# Reading a nanobody interface on a bacterial DUF861 protein

How does an antibody grip a surface that offers so few polar handles? This site on a bacterial DUF861 domain-containing protein consists of loops and short stretches of helix, rich in alanine, proline and other nonpolar residues, with scattered acids. A binder has to fit those small shapes without burying polar groups that lack a partner.

The target sequence: MRATRDELPILFGAEPATVRGADWEGLRAMIVSLPAGTDLAPVLKGLPNDLCPCPHWGYVLKGRIRVTYAEGEEILRAGDLFYLPPGHTPLVEEDVEFVEFSRPAEHQAVLDVVERNVAAAGAA

The starting nanobody (VHH): QVQLQESGGGLVQAGGSLRLSCATSTHTLELLTVAWFRQAPGKEREFVAVLFGLVGRTDYANSVKNRFTISRDNAKNTVYLQMNSLKPEDTAVYYCAAVVLGYKGYPESDYDNWGQGTQVTVSS

Predicted starting complex, target first:
Amino acid sequence: MRATRDELPILFGAEPATVRGADWEGLRAMIVSLPAGTDLAPVLKGLPNDLCPCPHWGYVLKGRIRVTYAEGEEILRAGDLFYLPPGHTPLVEEDVEFVEFSRPAEHQAVLDVVERNVAAAGAA
Amino acid sequence: QVQLQESGGGLVQAGGSLRLSCATSTHTLELLTVAWFRQAPGKEREFVAVLFGLVGRTDYANSVKNRFTISRDNAKNTVYLQMNSLKPEDTAVYYCAAVVLGYKGYPESDYDNWGQGTQVTVSS
């Protein structure tokens, strides 16, 4: 099975900032698009240490993203194959597009917290 | 619902400066897209400036570029509009408006929450 970016359902967000994906054979396969300046730290509040605990495997198609860990950071650029262990938060430095794979249950647990943070911001 | 309250309006001479404030009831301002609109007597309300929440990016109407600056103080949950080099054409009621996460936000229909407005009058 296969899908283009535009054929994948949006799991979170809206253009130009989308997480699109499907659950295929026990993996969540995603194409993620985020504009420069996107800082996801505020939507991760309430996760362990306010960091994303979901491991990610992926490949950067374009752009640049700074990933912060509890101790240190790294830069992902177009052409990088990557693994993000638990305990990370991304900051988008250049408009980025990347492919990402995660375990569905672990990824959904993060999205549930993200959705609660979004709902709380608007409920004040 | 997020509540918004504008302040800082008043009478100022052409070439002068004012800073408007938009106090928000949210505890997570970084998740809000906040914009300023203005309405002059006898005219439709028009877009002035926007600060997109997660991306931190700003944009401006052409008539105010390089004269107005939108900014935020996340600790005070307040958005500002610094207005420099004011012209009589800037005379209007200025409104702040907000939506959670909004990556689009130029038309007023994209905003869910509005303040009551503050009058700015620029005399020649």
């Amino acid at each position: 099975m296969r899908a283009t970016r535009d054929e994948l359902p949006i799991l979170f967000g809206a253009e130009p900032a989308t997480v699109r994906g499907a659950d295929w054979e026990g993996l969540r396969a995603m194409i993620v698009s985020l504009p420069a300046g996107t800082d996801l730290a505020p939507v991760l509040k309430g996760l362990p240490n306010d960091l994303c605990p979901c491991p990610h495997w992926g490949y950067v198609l374009k752009g640049r993203i700074r990933v912060t860990y509890a101790e240190g950071e790294e830069i992902l650029r177009a052409g990088d194959l990557f693994y993000l262990p638990p305990g990370h938060t991304p900051l988008v430095e250049e408009d980025v597009e990347f492919v990402e794979f995660s375990r569905p249950a672990e990824h959904q647990a993060v999205l549930d917290v993200v959705e609660r943070n979004v709902a709380a911001a608007g409920a004040a | 619902q997020v509540q918004l309250q504008e302040s800082g309006g008043g009478l100022v001479q052409a070439g002068g400066s004012l800073r408007l404030s938009c106090a928000t009831s949210t505890h997570t301002l970084e998740l809000l897209t906040v914009a300023w609109f203005r309405q002059a007597p006898g005219k439709e309300r028009e877009f002035v400036a926007v600060l997109f929440g997660l991306v931190g990016r700003t944009d401006y109407a052409n008539s105010v570029k390089n004269r107005f600056t939108i900014s935020r103080d996340n600790a005070k949950n307040t958005v500002y509009l610094q207005m420099n080099s004011l012209k009589p054409e800037d005379t209007a009621v200025y409104y702040c408006a907000a939506v959670v996460l909004g990556y689009k936000g130029y038309p007023e229909s994209d905003y869910d929450n509005w303040g009551q407005g503050t009058q700015v009058t620029v005399s020649s």

All structures and binding effects described here come from computation, not experiment. Residues are numbered sequentially along each chain, without an antibody numbering scheme. Each candidate is built from the running best and compared with it, and every substitution is in the binder.

## The CDR1 and CDR2 loops

What does T to I at position 26 do? In CDR1, T26 hydrogen bonds to the backbone of target A121.

Prediction: The substitution is expected to hurt badly, and the binder has no reliable modelled pose. Isoleucine keeps threonine's branched shape but lacks its hydroxyl, so losing that hydrogen bond is a likely cause.

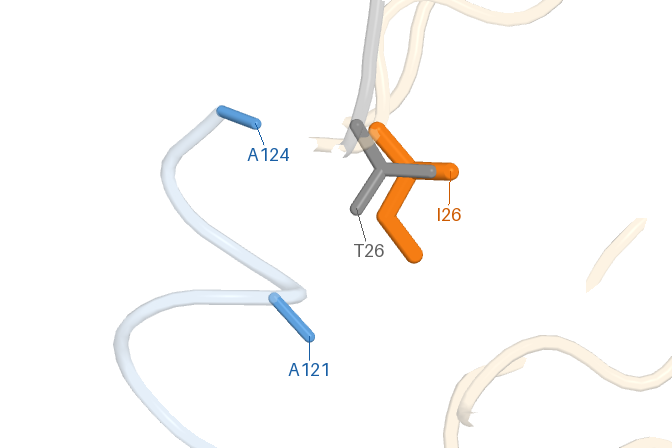
T to I at position 26 near target A121 and A124, with the old side chain gray, the new one orange and target residues blue. Dashes in these pictures mark polar contacts in a single prediction; a bond that most other predictions lack is treated as absent in the text.

What about G to N at position 56? This CDR2 glycine makes no consistent contact with the target.

Prediction: The change is predicted to be beneficial, and it joins the running best. N56 hydrogen bonds to the backbone of target G37. Glycine leaves its backbone exposed, which probably makes it a good partner for a small amide.

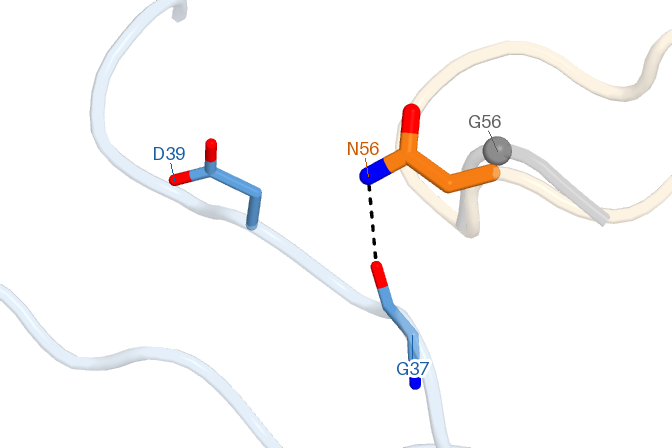
G to N at position 56, with target G37 and D39.

## Nonpolar contacts and interface edges

How does the binder respond to V to D at position 100 together with Y to I at position 103? In CDR3, V100 rests against target V118 and A121, while Y103 lies on target P16 and A17.

Prediction: The pair is predicted to be severely damaging, leaving the binding arrangement uncertain. Aspartate brings a charge to a nonpolar patch, and isoleucine removes a broad ring. Either could be responsible.

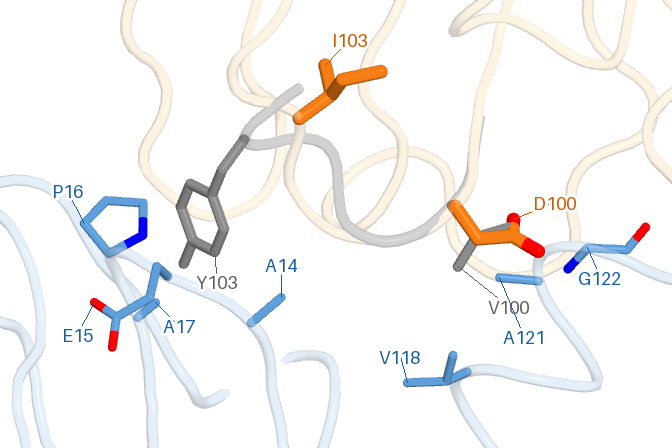
V to D at position 100 and Y to I at position 103, laid onto the earlier pose, with target A14 to A17, V118, A121 and G122.

What follows from T to K at position 28 plus R to V at position 57? In the running best, T28 only grazes target A121, and R57 only brushes target A36.

Prediction: Together they are predicted to diminish binding sharply, and no dependable pose emerges. Such light contacts do not explain so large an effect, and the two substitutions cannot be judged separately.

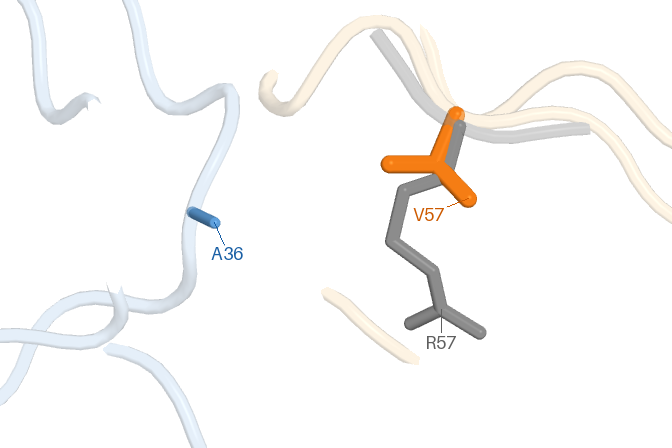
R to V at position 57, laid onto the earlier pose, with target A36.

Does E to D at position 30 matter? E30 in CDR1 leans on target P42.

Prediction: It is predicted to be deleterious. D30 still touches P42, and binder T28 settles against target A121. However, binder L54 leaves target L40, and N56 loses its bond to target G37. The shorter side chain may shift how the whole binder sits.

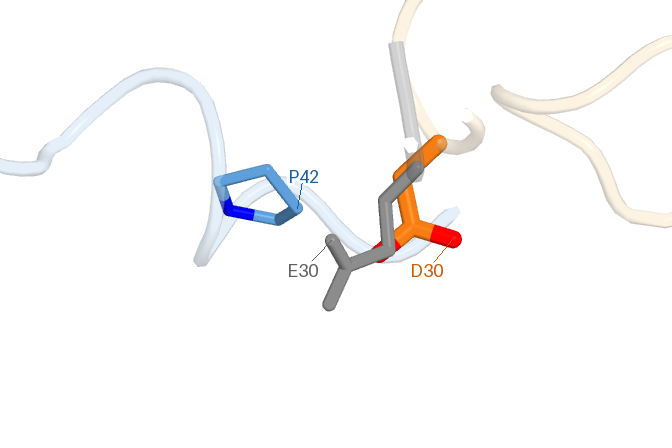
E to D at position 30, with target P42.

## CDR2 along the target's loop

What happens with L to Y at position 54? L54 nestles against target T38 and L40, and its backbone hydrogen bonds to that of target D39.

Prediction: This is expected to hurt greatly, with no trustworthy placement of the binder. Tyrosine's long, rigid ring may not fit where the two backbones come so close.

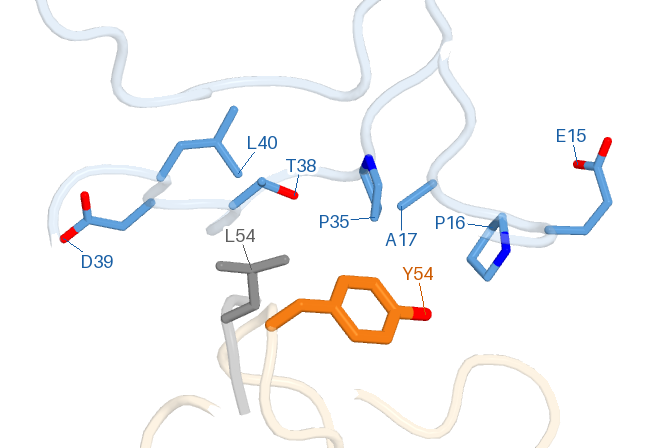
L to Y at position 54, with target E15 to A17, P35 and T38 to L40.

And L to N at position 54? The residue replaced is the same leucine, touching target T38, D39 and L40.

Prediction: Asparagine is predicted to diminish binding. It keeps the backbone pairing with D39 and adds a hydrogen bond to that residue's backbone, but gives up the packing on T38 and L40. Binder V55 gains contact with target G37 and Y103 with target P35, while N56 loses its G37 bond. The new polar contact apparently cannot replace leucine's nonpolar fit.

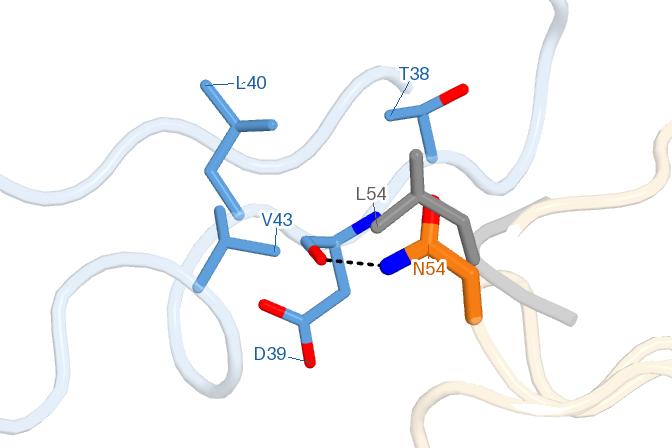
L to N at position 54, with target T38, D39, L40 and V43.

What is the effect of N to F at position 56? N56 hydrogen bonds to the backbone of target G37.

Prediction: The substitution is predicted to be damaging. F56 still bonds to G37 through its own backbone, but the ring finds no steady packing partner. With both glycine and phenylalanine behind asparagine, the amide side chain seems to be what counts.

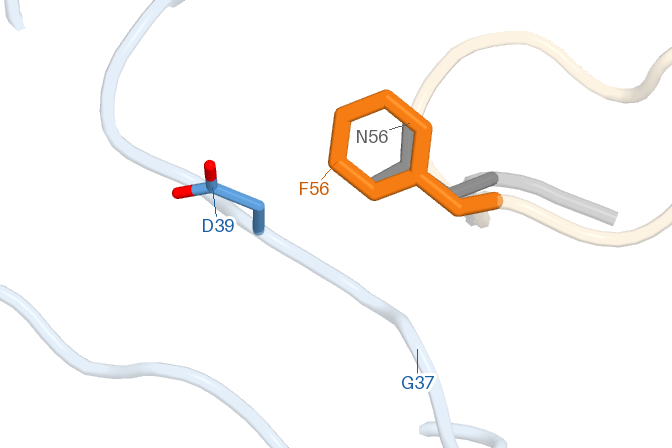
N to F at position 56, with target G37 and D39.

## CDR3 and contacts in the other loops

How do T to K at position 26 and L to M at position 101 fare together? T26 bonds to the backbone of target A121, and L101 sits against target F12 and V118.

Prediction: The combination is predicted to be strongly deleterious, and the complex cannot be modelled with confidence. Lysine, like isoleucine earlier, removes the hydroxyl at 26, which might be enough. Methionine's own effect remains unknown.

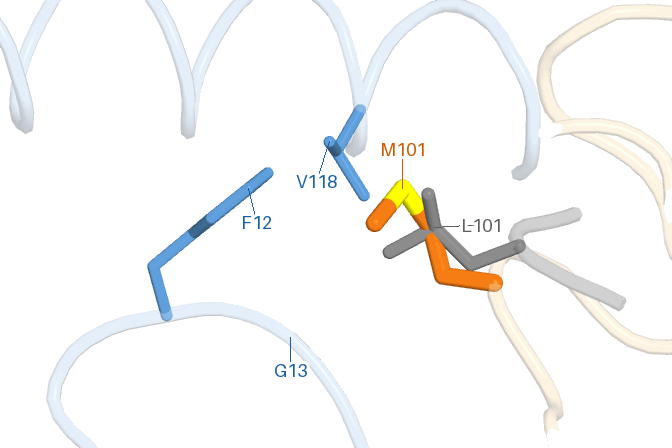
L to M at position 101, with target F12, G13 and V118.

What comes of V to I at position 55 with Y to F at position 103? V55 touches target P35, and Y103 covers target P16 and A17.

Prediction: This pair is predicted to boost binding greatly, and both substitutions enter the running best. I55 stays on P35, while F103 spreads across target A14, E15, P16 and A17. Shedding the hydroxyl may let the ring lie closer along that loop, and isoleucine adds nonpolar bulk, but neither can take the credit alone.

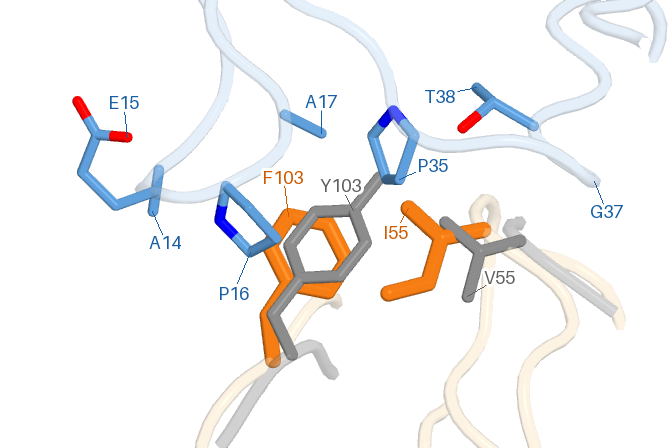
V to I at position 55 and Y to F at position 103, with target A14 to A17, P35, G37 and T38.

How does E to D at position 30 behave alongside I55 and F103? E30 still rests on target P42.

Prediction: Here it is expected to hurt considerably. D30 keeps P42 and binder I55 reaches target T38, but the L54 contact with target L40 and the N56 bond to target G37 vanish again. The repetition suggests that side-chain length in CDR1 influences how CDR2 is seated.

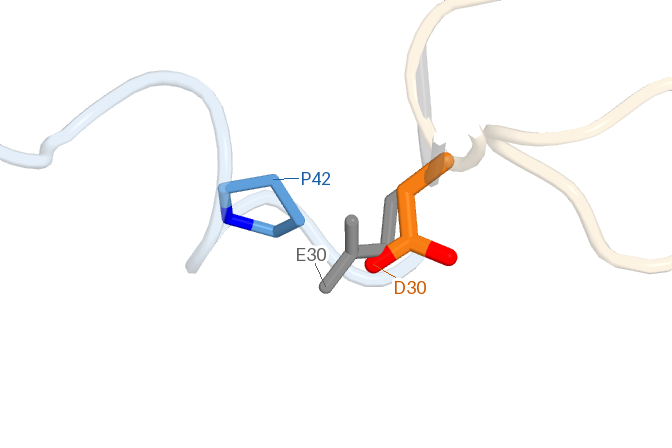
E to D at position 30, with target P42.

## Glycines and neighboring side chains

What does G to A at position 105 bring? This CDR3 glycine has no lasting contact with the target.

Prediction: Alanine is predicted to be advantageous and is carried forward. A105 makes no steady contact either, yet binder L31 now meets target V118, I55 meets target T38, and K104 meets target E15. Alanine restricts the backbone more than glycine does, so it may hold the loop in a useful shape.

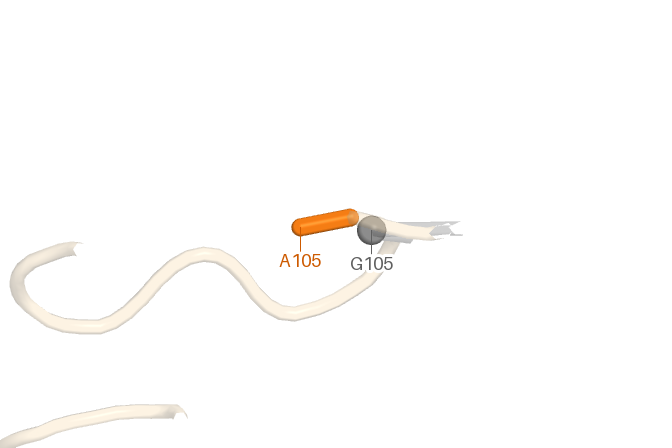
G to A at position 105, with no target residue close enough to draw.

What about G to P at position 53? G53 directly precedes L54 and has no stable target contact of its own.

Prediction: Proline is predicted to be highly damaging. It also stays off the target, but binder L54 trades target F12 for P42 and V43. Binder L31 loses target V118, and L32 loses target A121. Proline's ring probably forces a backbone shape that misdirects its neighbor.

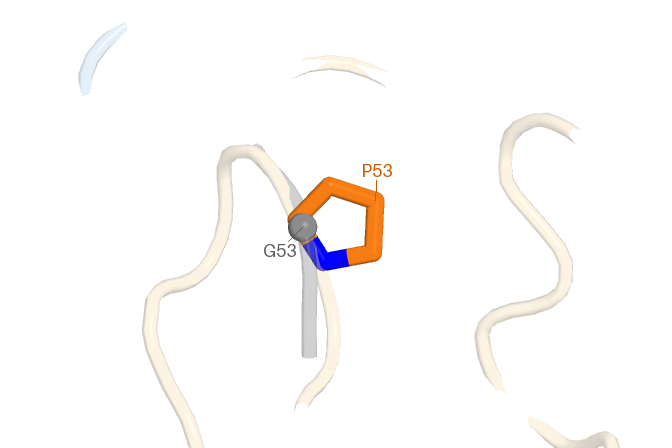
G to P at position 53, with no target residue near enough to show.

With A105 in place, what does E to D at position 30 do? E30 again lies against target P42.

Prediction: It is predicted to diminish binding. D30 retains P42 and no other contact changes, so this time the contacts offer no explanation. A shift in CDR2 therefore cannot be the whole reason glutamate is preferred.

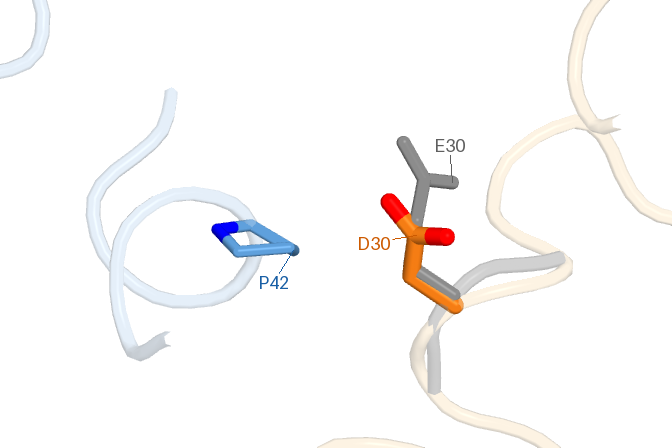
E to D at position 30, beside target P42.

Does T to S at position 28 make a difference? T28 makes only glancing contact with target P42 and A121.

Prediction: The change is predicted to be neutral, so the running best keeps threonine. S28 sits against A121, suggesting that threonine's extra methyl contributes little here.

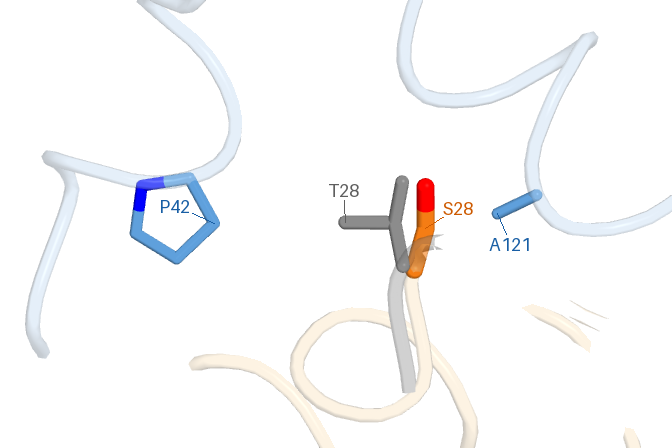
T to S at position 28, with target P42 and A121.

## Side-chain shape and charge in CDR2

How does L to I at position 54 turn out? L54 now contacts target F12 and L40, while pairing with the backbone of target D39.

Prediction: Isoleucine is expected to hurt. The backbone bond survives, but the packing on F12 and L40 disappears, and binder L31 loses target V118. Isoleucine matches leucine in size but branches nearer the backbone. Taken with tyrosine and asparagine, this suggests that both shape and nonpolar character matter here.

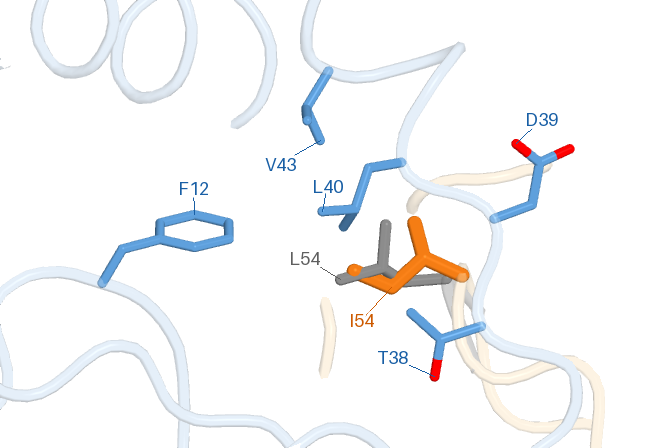
L to I at position 54, with target F12, T38 to L40 and V43.

What results from R to F at position 57? In the current running best, R57 forms a salt bridge with target D95 and hydrogen bonds to the backbone of target A36.

Prediction: Phenylalanine is predicted to be deleterious. F57 holds no steady target contact, plausibly because it has neither a charge nor a hydrogen bond donor on its side chain. Valine, tried earlier in a pair, lacks both too.

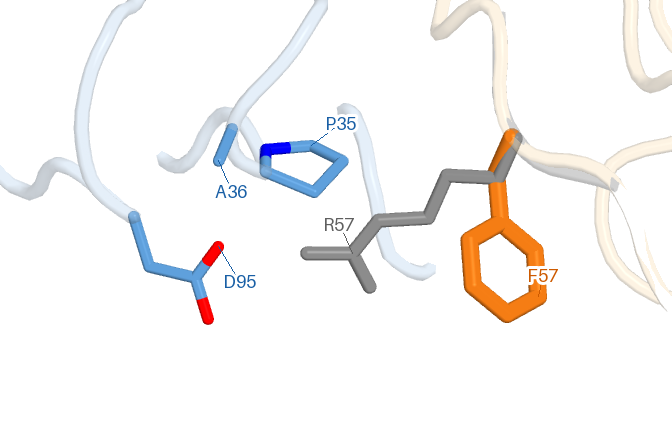
R to F at position 57, with target P35, A36 and D95.

## What this target wants

The overall best design carries V to I at position 55, G to N at position 56, Y to F at position 103 and G to A at position 105. Its interface is modelled with confidence, and it is predicted to bind far better than the starting nanobody.

Its sequence: QVQLQESGGGLVQAGGSLRLSCATSTHTLELLTVAWFRQAPGKEREFVAVLFGLINRTDYANSVKNRFTISRDNAKNTVYLQMNSLKPEDTAVYYCAAVVLGFKAYPESDYDNWGQGTQVTVSS

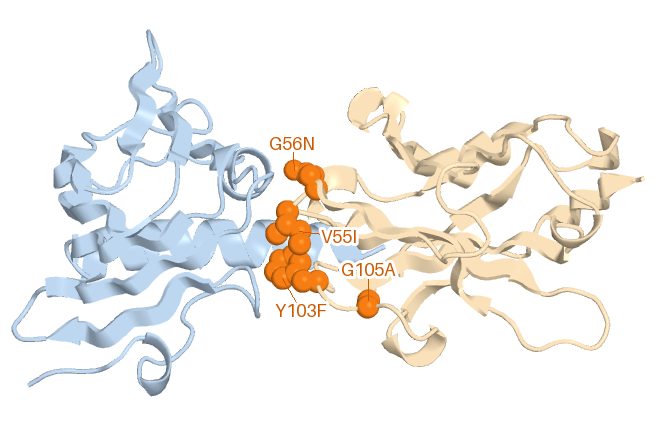
The whole final complex, with the target pale blue, the binder pale orange and side chains that differ from the start as orange spheres.

The predictions favor closely fitted nonpolar side chains. Binder L54 needs leucine's shape to reach target F12 and L40. I55 on target P35 and T38, and F103 along target A14 to A17, are favored as a pair. Binder L31, V100 and L101 gather around target V118, although none was varied alone.

Polar groups are favored where they find specific partners: binder T26 with the backbone of target A121, N56 with that of target G37, and R57 with target A36 and D95. Glutamate is preferred at binder position 30, against target P42, while position 28 accepts serine or threonine. Away from direct contact, the predictions favor alanine at 105 and glycine at 53.

They argue against shortening E30, putting proline at 53, changing the shape of L54, or exchanging the polar side chains at 26, 56 and 57 for nonpolar ones.